Mutations in a nanobody designed against ribosomal protein L22

The target is 50S ribosomal protein L22 from Candidatus Berkelbacteria, or possibly one domain of it: MKTINITKRYAKIAPRKIRIVGYEIKYLTIEKAQRKLFLIKKYGARILEKMLSNGINILNEKNLEKNDFVISAIRADQGPALKRHIPRSRGRTSPLKKFQSHITIELSKK

The binder is a nanobody, numbered sequentially along its chain, and starts as: QVQLQESGGGLVQAGGSLRLSCAASGNISSDDEMGWYRQAPGKEREFVAAILPGDETYYADSVKGRFTISRDNAKNTVYLQMNSLKPEDTAVYYCASGEKDYWGQGTQVTVSS

Predicted structure:
Amino acid sequence: MKTINITKRYAKIAPRKIRIVGYEIKYLTIEKAQRKLFLIKKYGARILEKMLSNGINILNEKNLEKNDFVISAIRADQGPALKRHIPRSRGRTSPLKKFQSHITIELSKK
Amino acid sequence: QVQLQESGGGLVQAGGSLRLSCAASGNISSDDEMGWYRQAPGKEREFVAAILPGDETYYADSVKGRFTISRDNAKNTVYLQMNSLKPEDTAVYYCASGEKDYWGQGTQVTVSS
Repeated sequence: MKTINITKRYAKIAPRKIRIVGYEIKYLTIEKAQRKLFLIKKYGARILEKMLSNGINILNEKNLEKNDFVISAIRADQGPALKRHIPRSRGRTSPLKKFQSHITIELSKK
Repeated sequence: QVQLQESGGGLVQAGGSLRLSCAASGNISSDDEMGWYRQAPGKEREFVAAILPGDETYYADSVKGRFTISRDNAKNTVYLQMNSLKPEDTAVYYCASGEKDYWGQGTQVTVSS
């Protein structure tokens, strides 16, 4: 079975926020997933939209028909956290972390 | 090979409750992601709820606060407790195993006004 993986590393979004959008498009065809992502008003949808567009380009480069593929998996792994420097009196720090994700979309032939 | 069997659907009045069960035959590991999806007539299948290893849960916005996913690993069974049901919840409900691309046959839930 033919599969195509699209990966984005260091996406500035927490894994949970990507996963919730990913569940909305899992098992859809690429076309249906694009339509659904367009309607979802969450930042994770914008990221997944762009990743799907990259996947279509990969399929085209390989002379594969996008209508033959569905989204079989979306994985979001925690990447390194970004620390915020908060310079101010007394040296007390808040643990203000900005999470990043390594996101994989798997496209599989139906 | 895993086979999934949904049960617990039926007809219920708005505001009512149902509990769906998804029994797995074969070897399902507690490490498997399990989920519920639904499809209403003339609409595309949509996500309802998922439970991950370690029992982290996810819910579609439309059901959050009303539905609860859970599992009993000793019985190889995943549950969907559906409260405060609305006519919009009318659909065939499907259980799915995430990593292995297995689907159940579905169970009909009908919510009348």

All structures, and all judgments of whether a mutation strengthens, weakens or maintains binding, are computed rather than measured.

Trial 1. S97K, in CDR3 of the binder, is expected to reduce affinity. Ser97 only grazes target Tyr27, and with lysine no reliable binding pose is found. So marginal a contact explains little, although added positive charge may be unwelcome near a target surface rich in lysine and arginine. The starting design remains the parent sequence.

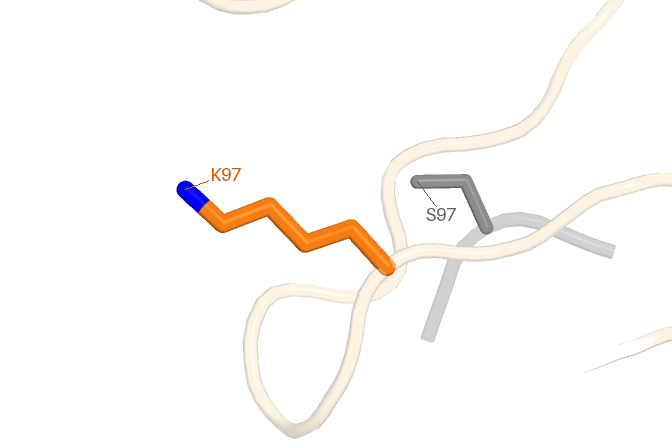
S97K, with the old side chain in gray and the new one in orange; target residues, blue in the close-ups, are too distant to appear here. These views use one predicted model apiece and draw its polar contacts as dashes; the text follows the consensus of the predictions, so the two can differ.

Trial 2. G98P+D101E, both in CDR3, is also expected to reduce affinity. In the parent sequence, the Gly98 backbone hydrogen-bonds to target Lys26 and Asp101 brushes target Tyr27; the variant cannot be placed with confidence. Proline may restrict the backbone that makes this bond, but its effect cannot be separated from that of the longer acid. Neither mutation is kept.

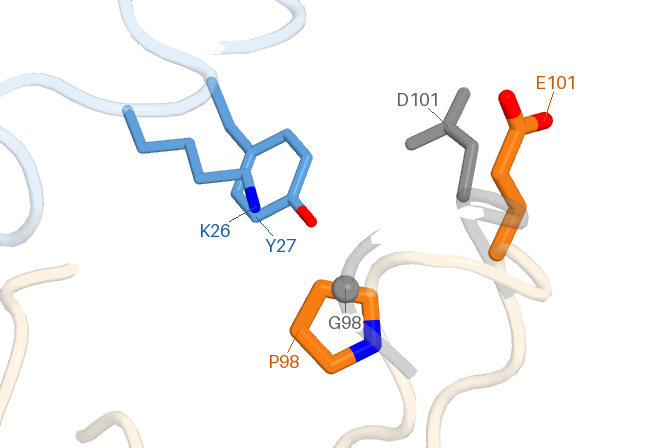
G98P+D101E with target Lys26 and Tyr27.

Trial 3. For Y58H+D101E, a large reduction in affinity is expected. Tyr58, in CDR2, lies against target Arg16, Arg19, Ile20 and Tyr23 and hydrogen-bonds to Arg19, while the variant has no dependable pose. The smaller histidine ring might cover this helical patch poorly, although D101E could also contribute. The pair is rejected.

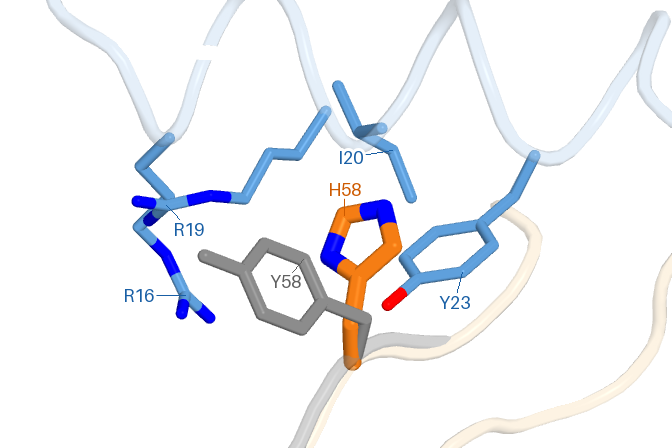
Y58H, laid onto the parent's pose, with target Arg16, Arg19, Ile20 and Tyr23.

Trial 4. L52F, in CDR2, is expected to reduce affinity sharply. Leu52 rests against target Arg19, and with phenylalanine the complex is no longer modelled reliably. A rigid, bulkier ring may not fit where the leucine sits in this pose. The parent sequence is unchanged.

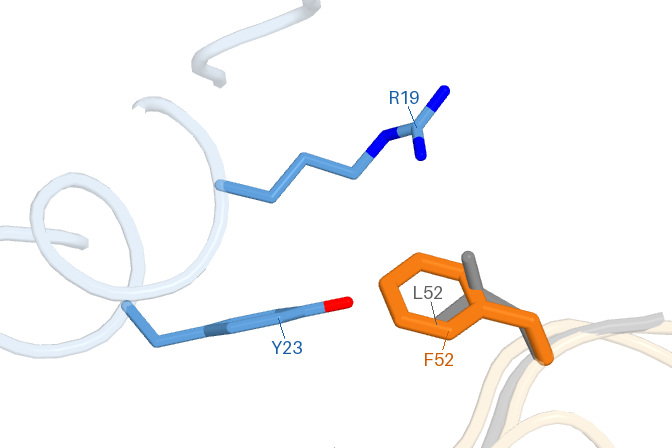
L52F, laid onto the parent's pose, with target Arg19 and Tyr23.

Trial 5. A50V+G98F is expected to enhance affinity. Val50, in CDR2, touches target Tyr23 as alanine did, and Phe98 trades the glycine's backbone hydrogen bond to target Lys26 for contact with the same tyrosine. The pose shifts: binder Glu33 and Glu99 gain salt bridges to target Arg19, and framework Tyr37 gains a hydrogen bond to the backbone of target Tyr23. Binder Tyr58 loses its packing against target Arg16, Arg19 and Tyr23. More nonpolar surface around Tyr23 plausibly favors the new arrangement, but neither mutation can be credited alone. The variant becomes the parent sequence.

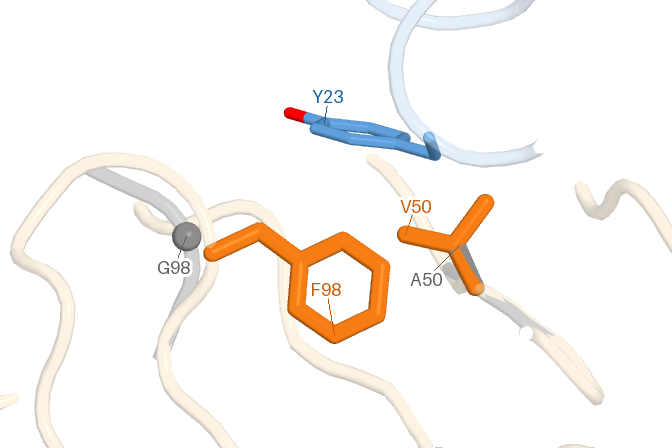
A50V+G98F with target Tyr23, the old binder laid onto the new pose.

Trial 6. E33W+E99W is expected to reduce affinity greatly. Glu33 in CDR1 and Glu99 in CDR3 both form salt bridges with target Arg19, and Glu33 also hydrogen-bonds to target Tyr23. With two bulky, uncharged tryptophans, no convincing pose emerges. Lost charge pairing and crowding are both possible causes, and the pair is discarded.

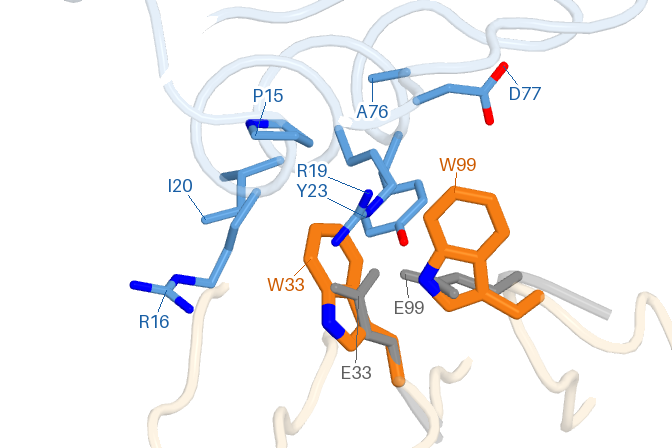
E33W+E99W, laid onto the parent's pose, with target residues including Arg16, Arg19, Ile20 and Tyr23.

Trial 7. With Y58F, affinity is expected to fall. The mutation removes only a hydroxyl group, and both rings lie against target Ile20. The contacts do not explain the loss, though the result suggests that a polar group is useful here. Tyr58 stays.

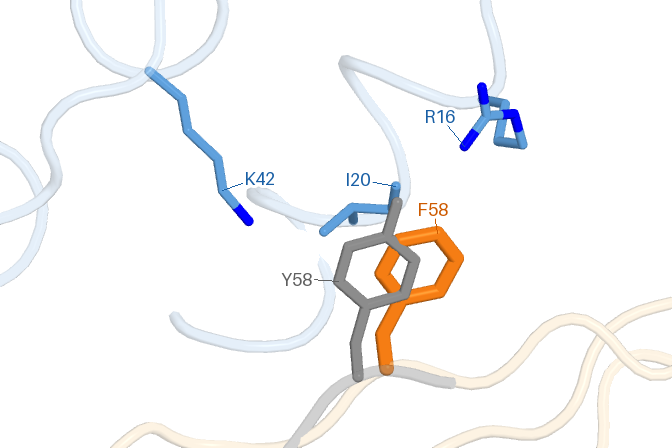
Y58F with target Arg16, Ile20 and Lys42.

Trial 8. L52Q is expected to reduce affinity substantially. Since the pose shift, Leu52 has lain against target Arg16 and Ile20; the glutamine variant yields no reliable pose. A polar amide is probably a poor partner for the isoleucine and the hydrocarbon portion of the arginine. The mutation is dropped.

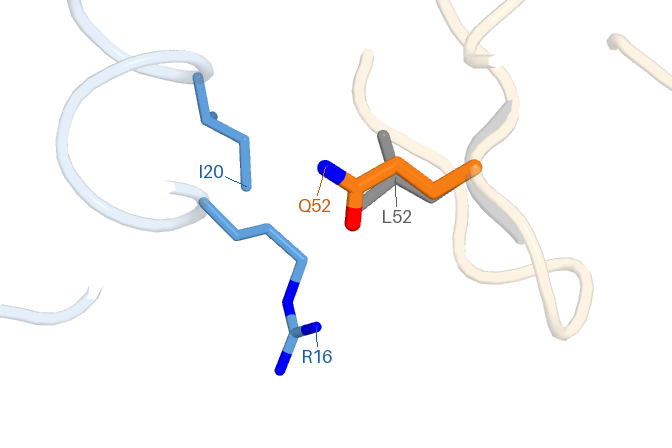
L52Q, laid onto the parent's pose, with target Arg16 and Ile20.

Trial 9. L52F, now made on the parent sequence from trial 5, is expected to enhance affinity. Phe52 keeps the leucine's contacts with target Arg16 and Ile20 and also reaches Tyr23. Binder Pro53 gains a backbone hydrogen bond to target Arg16, and binder Tyr58 gains contact with target Lys42, while binder Glu33 stops packing against target Tyr23. The contrast with trial 4 suggests that the shifted pose provides room for the ring, so the value of a mutation depends on its background. L52F is carried forward.

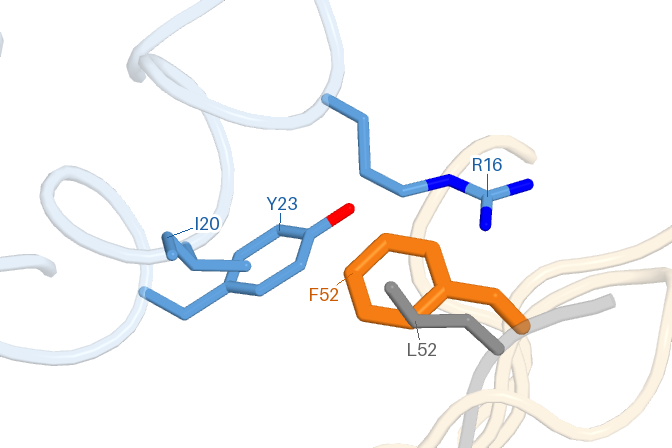
L52F with target Arg16, Ile20 and Tyr23.

Trial 10. F52Y+Y58F is expected to bring a steep reduction in affinity. Phe52 covers target Arg16, Ile20 and Tyr23, while Tyr58 now contacts target Ile20, Glu24 and Lys42 and hydrogen-bonds to Glu24. The variant has no trustworthy pose. It adds a hydroxyl to a largely nonpolar contact and removes one that has a partner, and either could be costly. Both mutations are rejected.

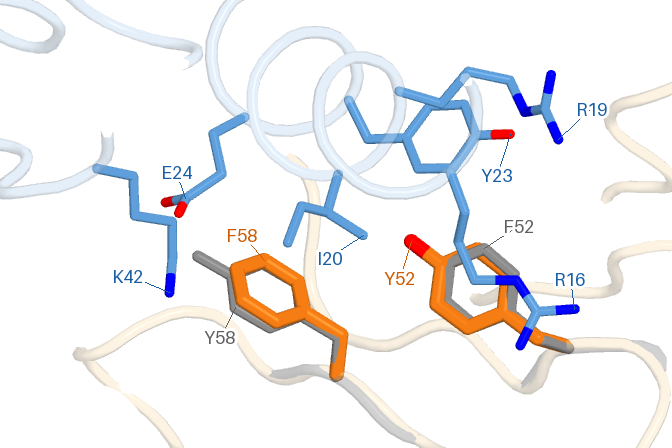
F52Y+Y58F, laid onto the parent's pose, with target Arg16, Arg19, Ile20, Tyr23, Glu24 and Lys42.

Trial 11. Y58H is expected to leave affinity about the same. Histidine retains the tyrosine's contact with target Ile20 and its hydrogen bond to Glu24, but does not pack against Glu24 or Lys42. In this pose, a ring that can donate a hydrogen bond appears sufficient. The parent sequence keeps Tyr58.

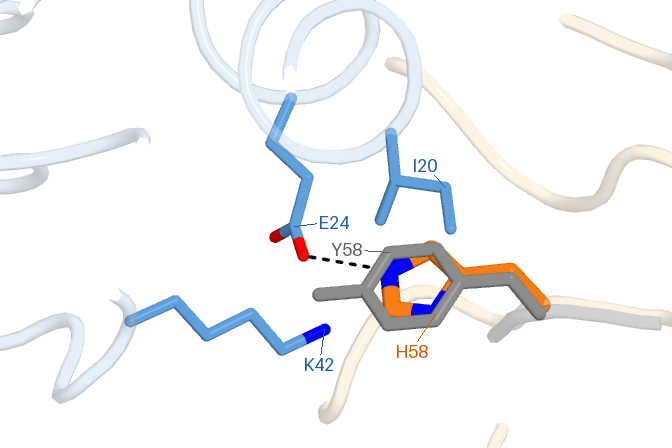
Y58H with target Ile20, Glu24 and Lys42.

Trial 12. F98R is expected to reduce affinity. Phe98 lies against target Tyr23, whereas Arg98 lies against target Arg19, bringing two positive charges together. Binder Tyr37 loses its hydrogen bond to the backbone of target Tyr23, and binder Asp101 gains one to target Tyr27. Repulsion and the lost aromatic contact probably outweigh that gain. Phe98 is retained.

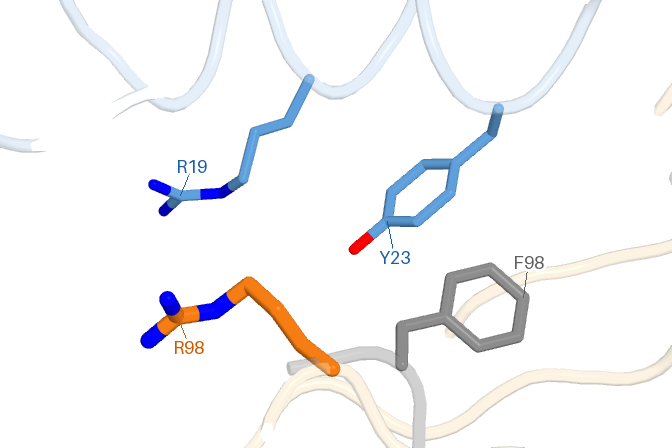
F98R with target Arg19 and Tyr23.

Trial 13. A large loss of affinity is expected from E33Q. Glu33 packs against target Arg19, forms a salt bridge with it and hydrogen-bonds to target Tyr23; the glutamine variant cannot be positioned reliably. Because glutamine has nearly the same size and can still hydrogen-bond, the negative charge is probably what matters. Glu33 stays.

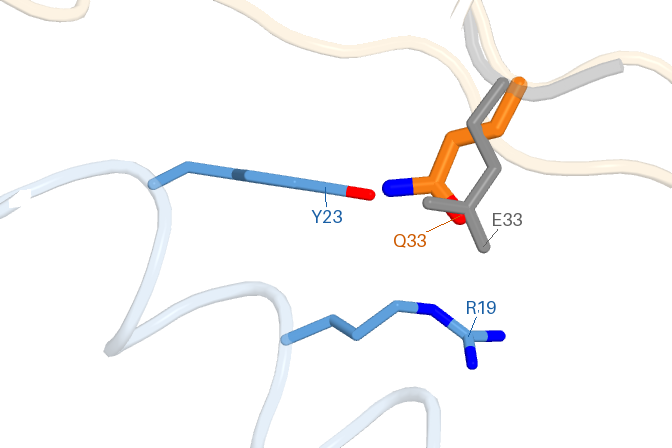
E33Q, laid onto the parent's pose, with target Arg19 and Tyr23.

Trial 14. E99L is expected to enhance affinity. Glu99 forms a salt bridge with target Arg19, and Leu99 replaces it with packing against the same residue. With binder Glu33 already neutralizing this arginine, a second acid may be worth less than nonpolar cover, which also avoids the cost of stripping water from a carboxylate. E99L joins the parent sequence.

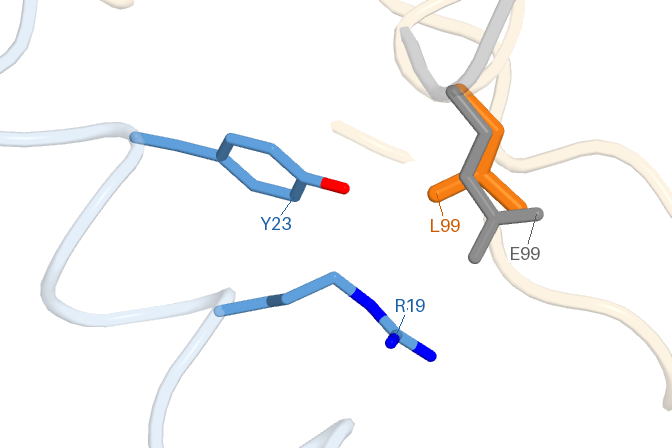
E99L with target Arg19 and Tyr23.

Trial 15. Y58H, repeated with Leu99 present, is again expected to have little effect on affinity. His58 keeps the contact with target Ile20 and the hydrogen bond to Glu24, while giving up packing against Glu24 and Lys42. Those lost contacts therefore seem secondary. The mutation is not adopted.

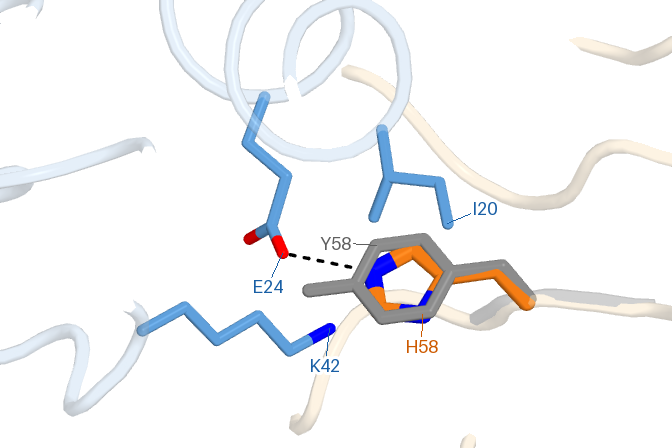
Y58H with target Ile20, Glu24 and Lys42.

Trial 16. F98I+L99F is expected to reduce affinity greatly. Ile98 still touches target Tyr23 and adds a backbone hydrogen bond to Lys26, while Phe99 keeps the leucine's contact with target Arg19 and extends to Arg75. These contacts do not account for the loss. The branched isoleucine or the larger ring at position 99 may fit less well, but the two are not tested separately. The parent sequence stands.

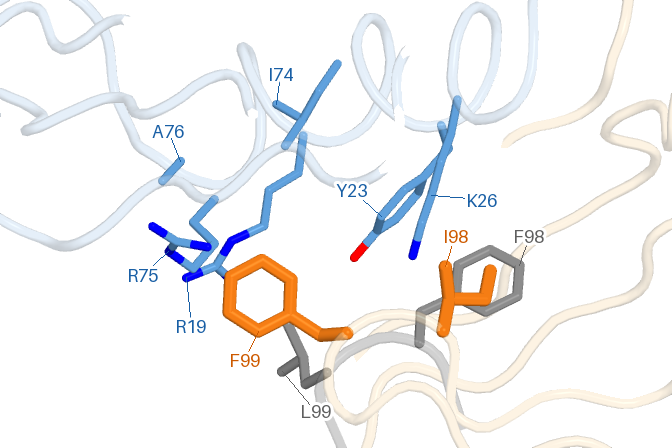
F98I+L99F with target residues including Arg19, Tyr23, Lys26 and Arg75.

Trial 17. M34F+Y58H is expected to leave affinity essentially unchanged. Neither methionine nor phenylalanine at CDR1 position 34 makes a persistent contact with the target. His58 preserves the packing against target Ile20 and Glu24 and the hydrogen bond to Glu24, losing only target Lys42. The result agrees with those for Y58H alone, and neither mutation is kept.

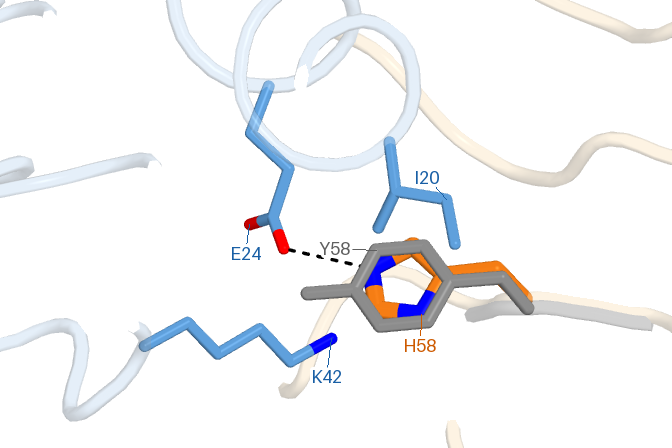
Y58H with target Ile20, Glu24 and Lys42.

The best design is the one from trial 14, carrying A50V+L52F+G98F+E99L. Its interface is modelled with confidence, and its affinity is expected to be much higher than that of the starting design.

Its sequence is: QVQLQESGGGLVQAGGSLRLSCAASGNISSDDEMGWYRQAPGKEREFVAVIFPGDETYYADSVKGRFTISRDNAKNTVYLQMNSLKPEDTAVYYCASFLKDYWGQGTQVTVSS

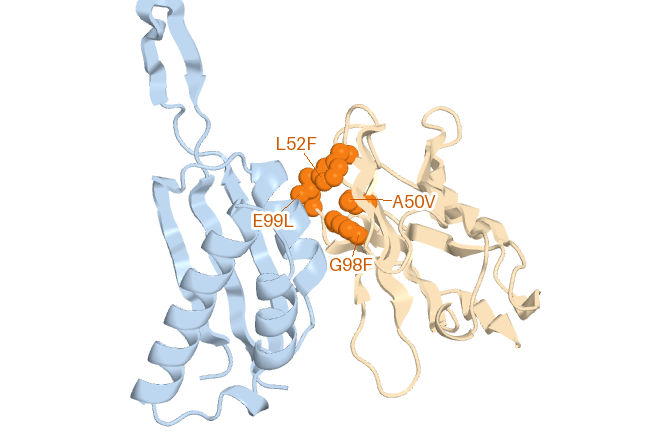
The final complex, with the target in pale blue, the binder in pale orange and the side chains that differ from the start as orange spheres.

The predictions favor a binder that covers the target's helical Arg16, Arg19, Ile20 and Tyr23 with nonpolar side chains, supported by well-placed polar groups. Binder Val50 and Phe98, introduced together, contact target Tyr23. Binder Phe52 covers target Arg16 and Ile20, but is favored only with that pair in place. Target Arg19 appears best served by one acid, at binder position 33, and a leucine at position 99. Binder position 58 favors a ring that can both touch target Ile20 and hydrogen-bond to Glu24, with tyrosine and histidine about equal in the later pose.

Around this core, binder Glu56, Asp101 and Glu44 form salt bridges with target Arg16, Lys26 and Lys32, respectively. The nanobody framework also contributes, with Phe47 against target Tyr23 and Glu24, and Tyr37, Arg45 and Trp103 against the target's loop residue Tyr27. Of these supporting residues, only Asp101 is mutated, and never alone, so their individual importance is untested.

The predictions disfavor removing the charge at binder position 33, placing positive residues at 97 or 98, putting glutamine at 52 and removing the hydroxyl of Tyr58. They also caution against treating extra contacts as evidence of a better fit, since F98I+L99F adds contacts yet is expected to bind much more weakly.